The target, bacterial translation initiation factor IF-3: MARERSLDLVEVSPNSDPPVCRIMDYGKYKFDQEKKQRIAKKNQHVTQIKEIRFQVGIDDHDYHVKLKHIKEFLEKKDKVRIFLRLRGRELAHKEFATTLMEKIANDLASVGQVDSEAKFMDKTAIMVISPKK

The starting nanobody: QVQLVESGGGLVQAGGSLRLSCAASGRTSSIYATGWFRQAPGKEREFVAVVMRSFGLADYAHSVKGRFTISRDNAKNTVYLQMNSLKPEDTAVYYCAVSLSPDSWDEYDYWGQGTQVTVSS

Modelled complex:
Amino acid sequence: MARERSLDLVEVSPNSDPPVCRIMDYGKYKFDQEKKQRIAKKNQHVTQIKEIRFQVGIDDHDYHVKLKHIKEFLEKKDKVRIFLRLRGRELAHKEFATTLMEKIANDLASVGQVDSEAKFMDKTAIMVISPKK
Amino acid sequence: QVQLVESGGGLVQAGGSLRLSCAASGRTSSIYATGWFRQAPGKEREFVAVVMRSFGLADYAHSVKGRFTISRDNAKNTVYLQMNSLKPEDTAVYYCAVSLSPDSWDEYDYWGQGTQVTVSS
């Protein structure tokens, strides 16, 4: 079992009689410490910013699918950056983006709050929504 | 292919109201946006209003904002332009037009034949 220990383990310890046991004990200790740290890392929630893209011409079904995903992210205490790119003819009508962004914010009012109101950057409107406390 | 038929034009006194209709037929599932334009004698055609296929997203020329409302009846493939508080300056031939995609939209893809609106003082 651990006696031949593939002999890839070795550490000399003050305990002369069970040097193999101490080598195993040290290796197991280090492995357990690394496992504990890995488990703690796995269980730690780090607030993330999720990005969801919309189009001005999005249909009702796709809208509600995206809305559901946003709600799930907000329930997990993540922030959501909503990204709406205007194309072609839409660039002459920035009110499309403003109106859609207001609708999204209103539809999410029960689970989130607007951190950053919609702002245009180049051809894109961007709005950030945070979880409600 | 999309065919557009405007209706609802006519003669109305200043301060009155009219509702224009744009009925679409053919490959209407391809329509991305429907717009209204107008052209008065001796003038270039000008934008009036536009409505997107989804959610009633709309925009208006400054000269008609607050007086005109564009709306859409999905079941009838018809777009309406409700014109209130009409002025003599609104006299023109009104055209509806559709765009099939935002990506190639320099001009609208299909146009109706137009309906005359005349506003008397």
């Amino acid at each position: 079992m651990a006696r031949e220990r593939s002999l890839d383990l070795v550490e000399v310890s003050p305990n002369s009689d069970p040097p193999v046991c101490r080598i195993m004990d040290y290796g197991k200790y280090k492995f357990d410490q690394e496992k504990k740290q890995r488990i703690a890392k796995k269980n730690q929630h780090v607030t993330q910013i999720k990005e969801i893209r919309f189009q001005v011409g999005i249909d009702d079904h796709d809208y509600h699918v995206k809305l559901k995903h946003i709600k799930e992210f907000l329930e997990k205490k993540d922030k959501v950056r909503i990204f709406l790119r205007l194309r072609g003819r839409e660039l002459a009508h920035k009110e499309f983006a403003t109106t859609l962004m207001e609708k999204i914010a209103n539809d999410l009012a029960s689970v989130g709050q607007v951190d950053s109101e919609a702002k245009f950057m180049d051809k894109t409107a961007i709005m950030v929504i945070s979880p409600k406390k | 292919q999309v065919q557009l038929v405007e209706s609802g034009g006519g003669l109305v006194q200043a301060g009155g109201s009219l509702r224009l209709s744009c009925a679409a037929s053919g490959r209407t599932s391809s329509i991305y946006a429907t717009g209204w334009f107008r052209q008065a004698p001796g003038k270039e055609r000008e934008f009036v209003a536009v409505v997107m296929r989804s959610f009633g997203l709309a925009d208006y020329a400054h000269s008609v904002k607050g007086r005109f409302t564009i709306s859409r009846d999905n079941a009838k493939n018809t777009v309406y332009l409700q014109m209130n508080s009409l002025k003599p300056e609104d006299t023109a031939v009104y055209y509806c037009a559709v765009s099939l995609s935002p990506d190639s939209w320099d001009e609208y893809d299909y146009w109706g034949q137009g309906t005359q609106v005349t506003v008397s003082s």

The site combined helical residues of the target (Asp60, Tyr63, Arg89 to Ala92, Glu95, Phe96, Thr99, Leu100 and Lys103) with loop residues (Val56 to Asp59, Arg87, Gly88 and His93). Both chains are numbered sequentially, without an antibody numbering scheme. All structures and binding effects described here were computed, and none was measured. Each mutant was built on and compared with the template, the best design up to that point.

Val50Leu/Ala58Met/Glu107Asp came out behind the starting design in the prediction. In the binder's CDR2, Val50 had rested against the target's His93 and Phe96, while Ala58 only grazed Glu95 and Phe96. Glu107 in CDR3 had made a backbone hydrogen bond to target Arg89. The mutant could not be placed reliably. Larger CDR2 side chains may have crowded the surface, but no substitution could be singled out.

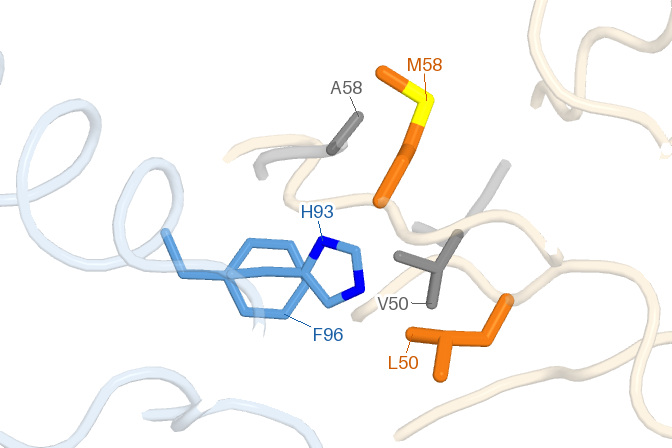
Val50Leu and Ala58Met near target His93 and Phe96, with old side chains in gray, new ones in orange and target residues in blue. Dashes in these pictures mark polar contacts in a single prediction; the text goes by what most predictions agree on, which may be fewer bonds.

Asp59Glu, in the binder's CDR2, was predicted to bind worse. The aspartate had touched and hydrogen-bonded to target His93, despite lying near the like charge of Glu95. Glutamate kept the charge and added a methylene, and the model found no dependable binding position. That suggested side-chain reach mattered here.

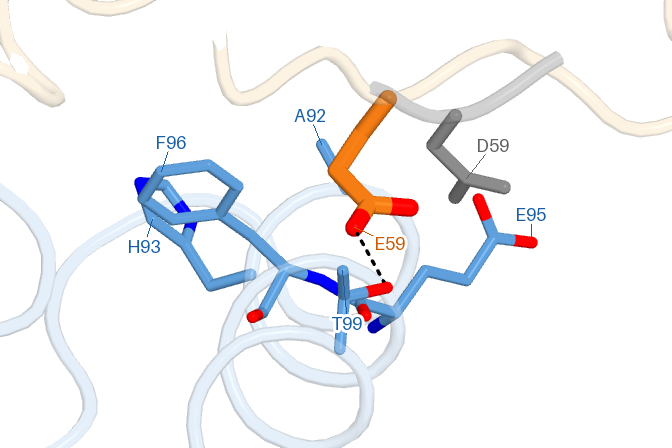
Binder Asp59Glu beside target His93, Glu95 and Phe96.

Ser54Ile/Asp106Glu ranked about level with the template. In CDR2, Ser54's hydrogen bond to the backbone of target Ile58 gave way to an isoleucine contact with target Asp59. In CDR3, Glu106 made a backbone hydrogen bond to Arg89, which the aspartate had hardly reached. Bonds from binder Tyr32 to target Gly57 and from binder Ser99 to Arg89 disappeared. Gains and losses may have cancelled.

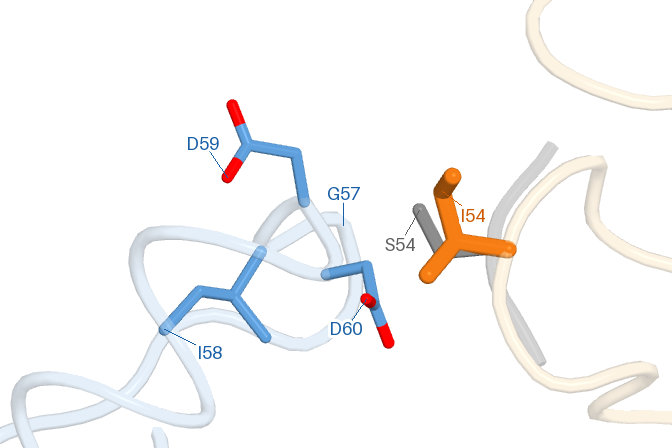
Ser54Ile against the target's Gly57, Ile58, Asp59 and Asp60.

Met52Leu was expected to help, and it became the template. This CDR2 methionine had lain against target Val56 and Phe96, whereas leucine kept only Phe96. Binder Ser54 gained contact with target Gly57, and Tyr32 lost its hydrogen bond to that residue's backbone. The contacts did not clearly explain the gain, though a less flexible hydrophobic side chain may have suited the aromatic surface.

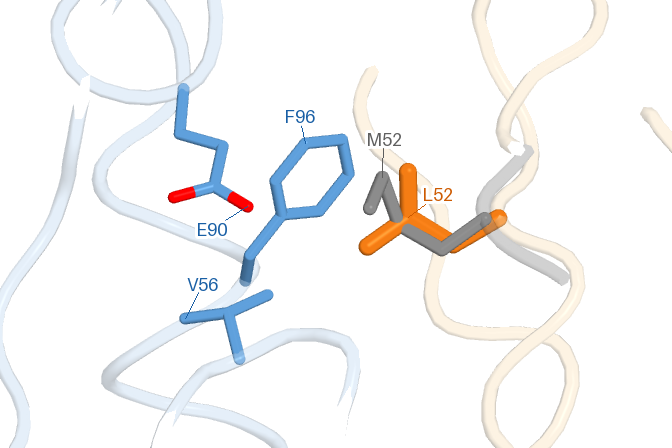
Met52Leu among target Val56, Glu90 and Phe96.

Tyr32Pro/Phe55Pro/Tyr108Arg was far less likely to bind, by the model. Tyr32 in CDR1 had touched target Gly57 and hydrogen-bonded to Glu90, Phe55 in CDR2 had covered Asp60, Tyr63 and Lys103, and Tyr108 in CDR3 had leaned on Arg89. No credible complex emerged. The mutant lost these aromatic rings, constrained its loops with prolines and put a positive charge near Arg89, any of which could have hurt.

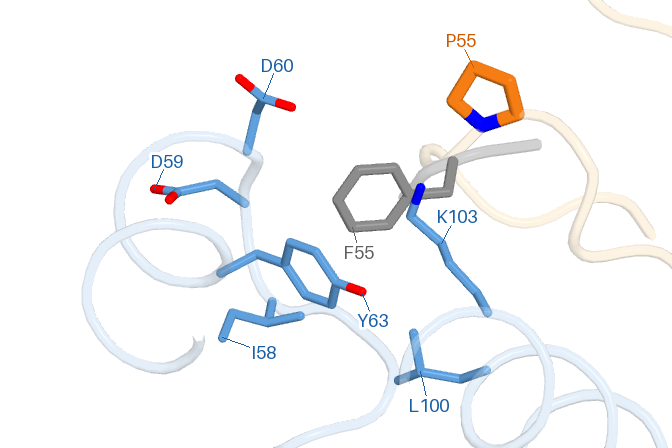
Phe55Pro laid onto the template's pose, near target Asp60, Tyr63 and Lys103.

Leu57Pro/Ser99Ala/Tyr108Trp also ranked far worse. The binder's Leu57, in CDR2, had met target Thr99 and Leu100, while Ser99 had hydrogen-bonded to Arg89 and Tyr108 had lain against it. The mutant's placement was too uncertain to read. Proline could have distorted CDR2, alanine lacked the hydroxyl and tryptophan needed more room, but their effects were not separated.

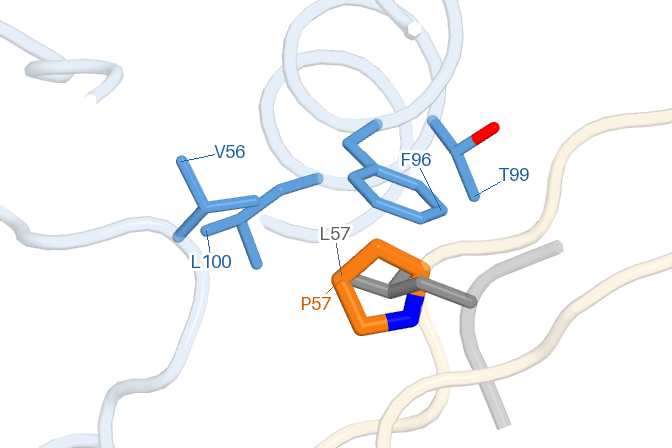
Leu57Pro near target Val56, Phe96, Thr99 and Leu100.

With Tyr32Ser/Leu57Ile/Pro102Gly, the prediction got worse. Ile57 kept the target's Thr99 and Leu100 and added Phe96, but Ser32 and Gly102 made no lasting contact. That removed Tyr32's hold on Gly57 and Glu90, along with CDR3 Pro102's contact with Glu90 and its backbone bond to Arg89. Binder Trp105 picked up Arg89, His93 and Phe96, hinting that the loop had shifted without making up the loss.

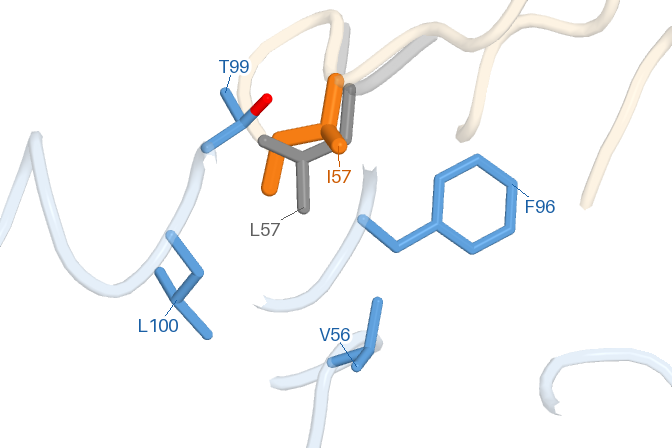
Leu57Ile against target Phe96, Thr99 and Leu100.

Ser54Arg/Ser99Gln fell behind the template in the prediction. Ser54 had nestled against target Gly57 and hydrogen-bonded to the backbone of Val56 and Ile58, whereas arginine merely touched target Asp59. Gln99 contacted Arg89 without the serine's hydrogen bond, and binder Phe55 lost Asp60. Both longer side chains thus traded directional bonds for simple contact, a plausible cost.

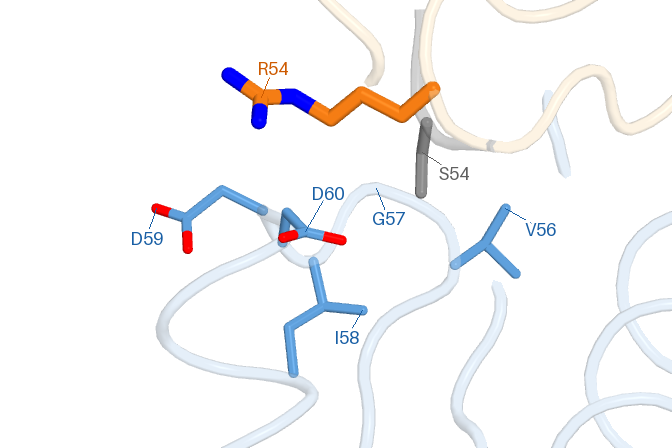
Ser54Arg beside the target loop from Val56 to Asp60.

Ser101Lys, in CDR3, was expected to hurt. The serine had only brushed target Arg89, and lysine found no stable partner. The larger changes were nearby: binder Pro102 let go of Arg89 and Glu90, Val50 left His93, and Trp105 gained Glu90, His93 and Phe96. A long, positive side chain near the target's arginines may have rearranged the loop.

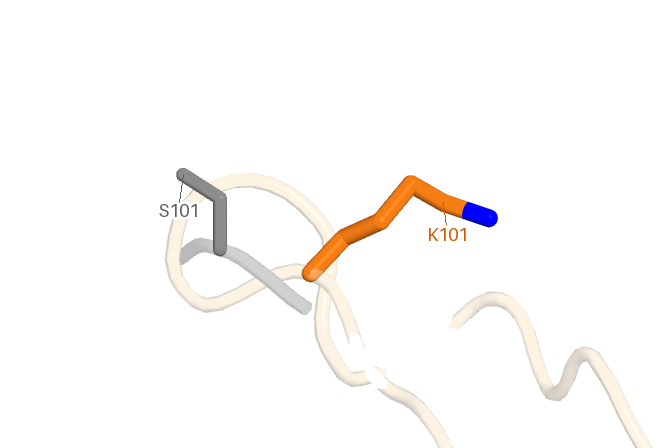
Ser101Lys, with no target residue close enough to be drawn.

Ser99Asp/Asp106Asn came out far ahead in the prediction and became the template. At CDR3 position 99, a hydrogen bond to target Arg89 became a salt bridge. Asn106 formed a backbone hydrogen bond to the same arginine, and binder Trp105 gained contact with Leu91. A carboxylate was a natural partner for arginine's positive charge, although this pair alone could not show which substitution mattered.

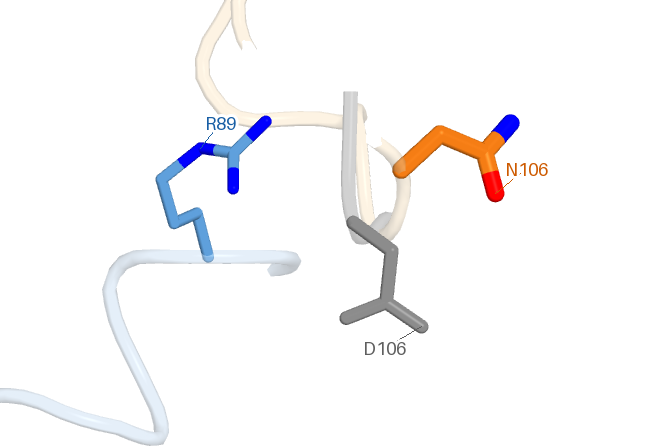
Asp106Asn next to target Arg89.

For Phe55Tyr/Leu57Phe/Tyr108Arg, the model predicted far worse binding. Phe55 had spanned the target's Asp59, Asp60, Tyr63 and Lys103, Leu57 had met Thr99 and Leu100, and Tyr108 had flanked Arg89. The mutant had no trustworthy binding position. Extra bulk in CDR2 and repulsion between Arg108 and target Arg89 were both possible causes.

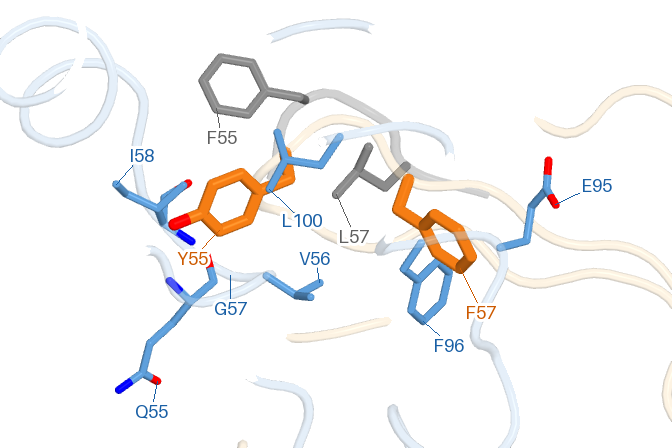
Phe55Tyr and Leu57Phe laid onto the template's pose, near target Val56, Ile58, Phe96 and Leu100.

Phe55Tyr on its own ranked worse. Tyrosine retained the contacts with target Asp60, Tyr63 and Lys103 and added a hydrogen bond to Asp60, but no longer touched target Asp59. The new bond evidently did not pay for the change, perhaps because the hydroxyl was costly to accommodate or to strip of water.

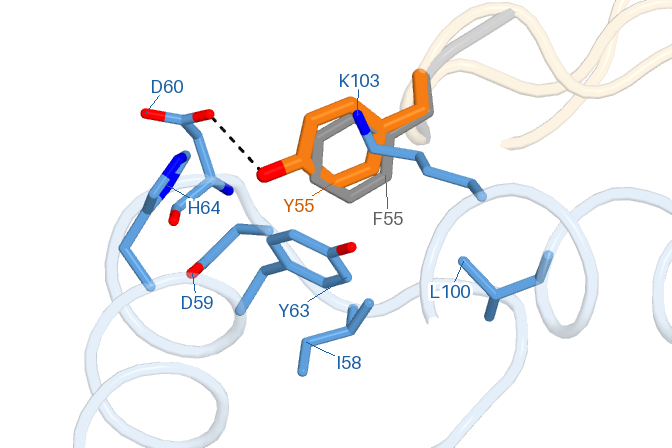
Phe55Tyr among target Asp59, Asp60, Tyr63 and Lys103.

Asp59Asn made the binder far less likely to bind, by the model. Asparagine removed the charge clash with target Glu95, hydrogen-bonded to it and touched Phe96, but gave up His93. Together with Asp59Glu, this suggested that His93 needed a partner with both the charge and the short reach of aspartate, and that this pairing outweighed the nearby repulsion.

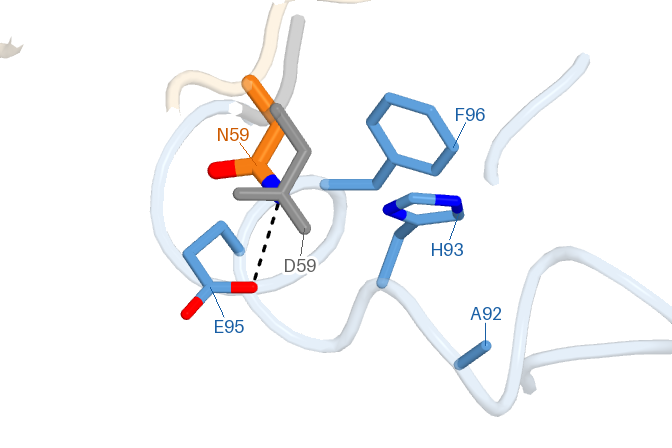
Binder Asp59Asn near target His93, Glu95 and Phe96.

Ser54Tyr/Leu57Met/Ser104Glu was predicted to bind worse. Met57 preserved the contacts with target Thr99 and Leu100, but Tyr54 exchanged the serine's bonds to the target backbone for contact with target Asp59. In CDR3, Glu104 lost the backbone-to-backbone bond that Ser104 had made with Arg89. New contacts from binder Leu52 to Val56 and from Glu107 to Arg89 apparently did not compensate.

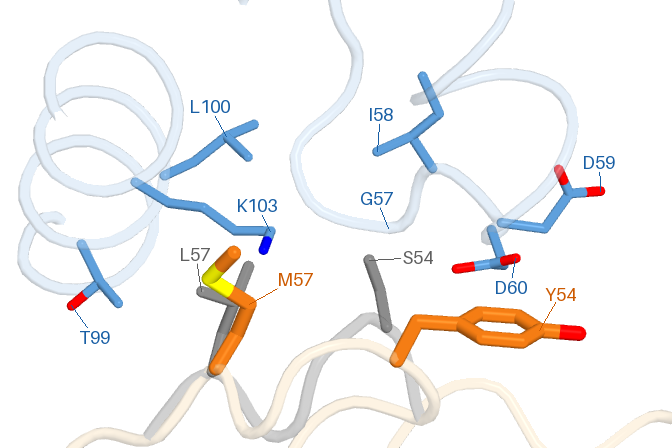
Leu57Met and Ser54Tyr near target Ile58, Asp59, Thr99 and Leu100.

Asn106Asp left the prediction essentially unchanged. Either residue made a backbone hydrogen bond to target Arg89, so the side chain seemed to matter little. Because this reversion kept Asp99, it pointed to Ser99Asp and its salt bridge as the source of the earlier large gain. The template retained Asn106.

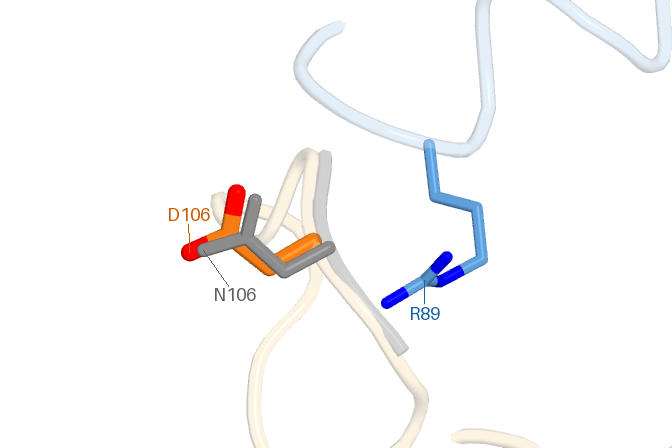
Asn106Asp beside target Arg89.

Glu107Val came out behind in the prediction. Both residues only skimmed target Arg89, but binder Trp105 lost its contact with Leu91. The direct contacts offered little explanation. Valine may have altered the shape of CDR3, or the glutamate may have supplied a useful longer-range attraction to the arginine.

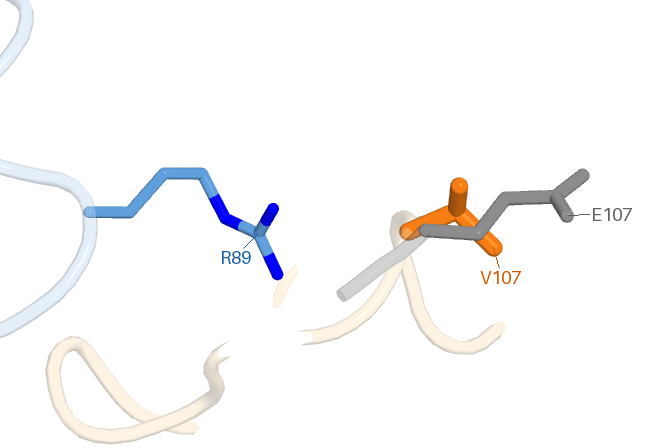
Glu107Val near target Arg89.

Ala33Leu/Phe55Leu/Ser104His ranked better and became the template. Leu33 in CDR1 reached target Arg89, which alanine had not. Leu55 kept Asp60 and Tyr63, gained Ile58 and released target Asp59 and Lys103, while His104 preserved the backbone bond to Arg89. Binder Tyr32 regained its bond to Gly57, Leu52 touched Val56, and Ser54 swapped its Val56 bond and Gly57 contact for a bond to the backbone of target Asp59. A closer hydrophobic fit may have helped, but no substitution was tested alone.

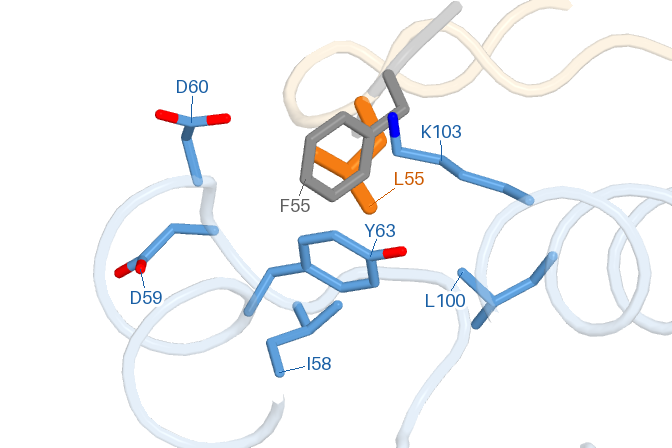
Phe55Leu among target Ile58, Asp60, Tyr63 and Lys103.

Tyr32Asn/Pro102Met was expected to hurt greatly. Asn32 scarcely reached target Glu90 and lost the tyrosine's hydrogen bonds to it and to Gly57. Met102 touched Arg87 and Glu90 but lacked the proline's backbone bond to Arg89. The binder also lost Asp103's salt bridge with Arg87, His104's bond to Arg89 and Leu57's contact with Val56. Tyrosine's reach and proline's rigidity may both have supported this network.

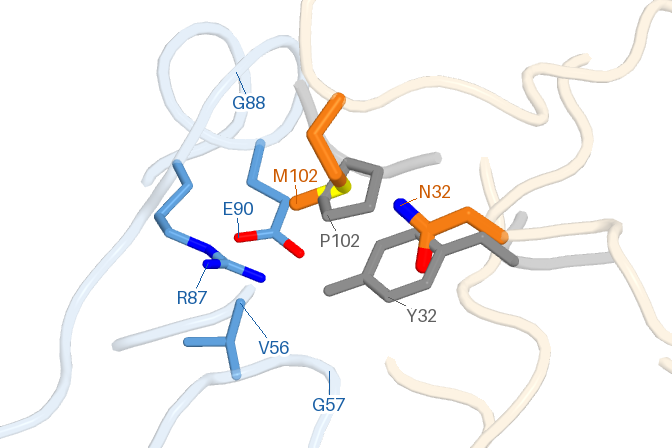
Pro102Met and Tyr32Asn near target Gly57, Arg87 and Glu90.

The best design overall carried Ala33Leu/Met52Leu/Phe55Leu/Ser99Asp/Ser104His/Asp106Asn. It was predicted to bind far better than the starting nanobody, with a confidently modelled interface.

Its sequence: QVQLVESGGGLVQAGGSLRLSCAASGRTSSIYLTGWFRQAPGKEREFVAVVLRSLGLADYAHSVKGRFTISRDNAKNTVYLQMNSLKPEDTAVYYCAVDLSPDHWNEYDYWGQGTQVTVSS

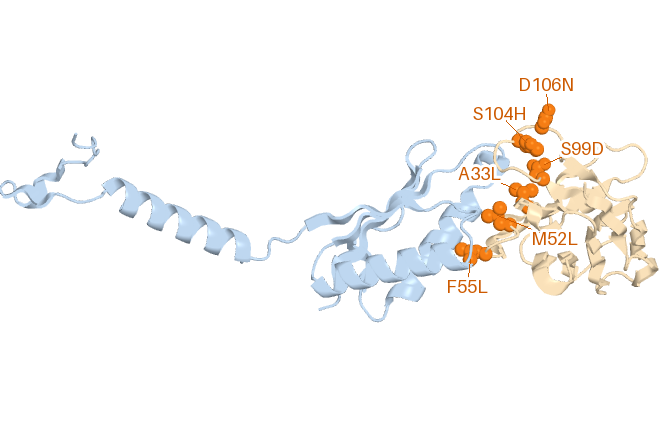
The final complex, with the target in pale blue, the binder in pale orange and side chains that differ from the start as orange spheres.

The predictions favored a binder built around the target's Arg89. Asp99 supplied a salt bridge, the best-supported large gain, while Leu33 and Tyr108 flanked the arginine and CDR3 positions 102, 104, 106 and 107 made backbone hydrogen bonds to it. Asp103 paired with target Arg87, and Trp105 covered Gly88 and Leu91. Position 106 accepted aspartate or asparagine, and glutamate was preferred to valine at 107. Tyr32, bridging target Gly57 and Glu90, and Pro102 looked worth keeping, although they were only changed in combinations.

In CDR2, the predictions favored aspartate at binder position 59, facing His93, and moderately sized aliphatic side chains elsewhere: Val50 and Leu52 against Phe96, Leu55 against Ile58, Asp60 and Tyr63, and Leu57 against Val56, Thr99 and Leu100. Ser54 suited the target's loop backbone, though a mutant with isoleucine there held level. The model disfavored glutamate or asparagine at 59, tyrosine at 55 and lysine at 101. Prolines in CDR2 and arginine at 108 appeared only in combined mutants that ranked far worse, so the case for avoiding them was suggestive but less direct.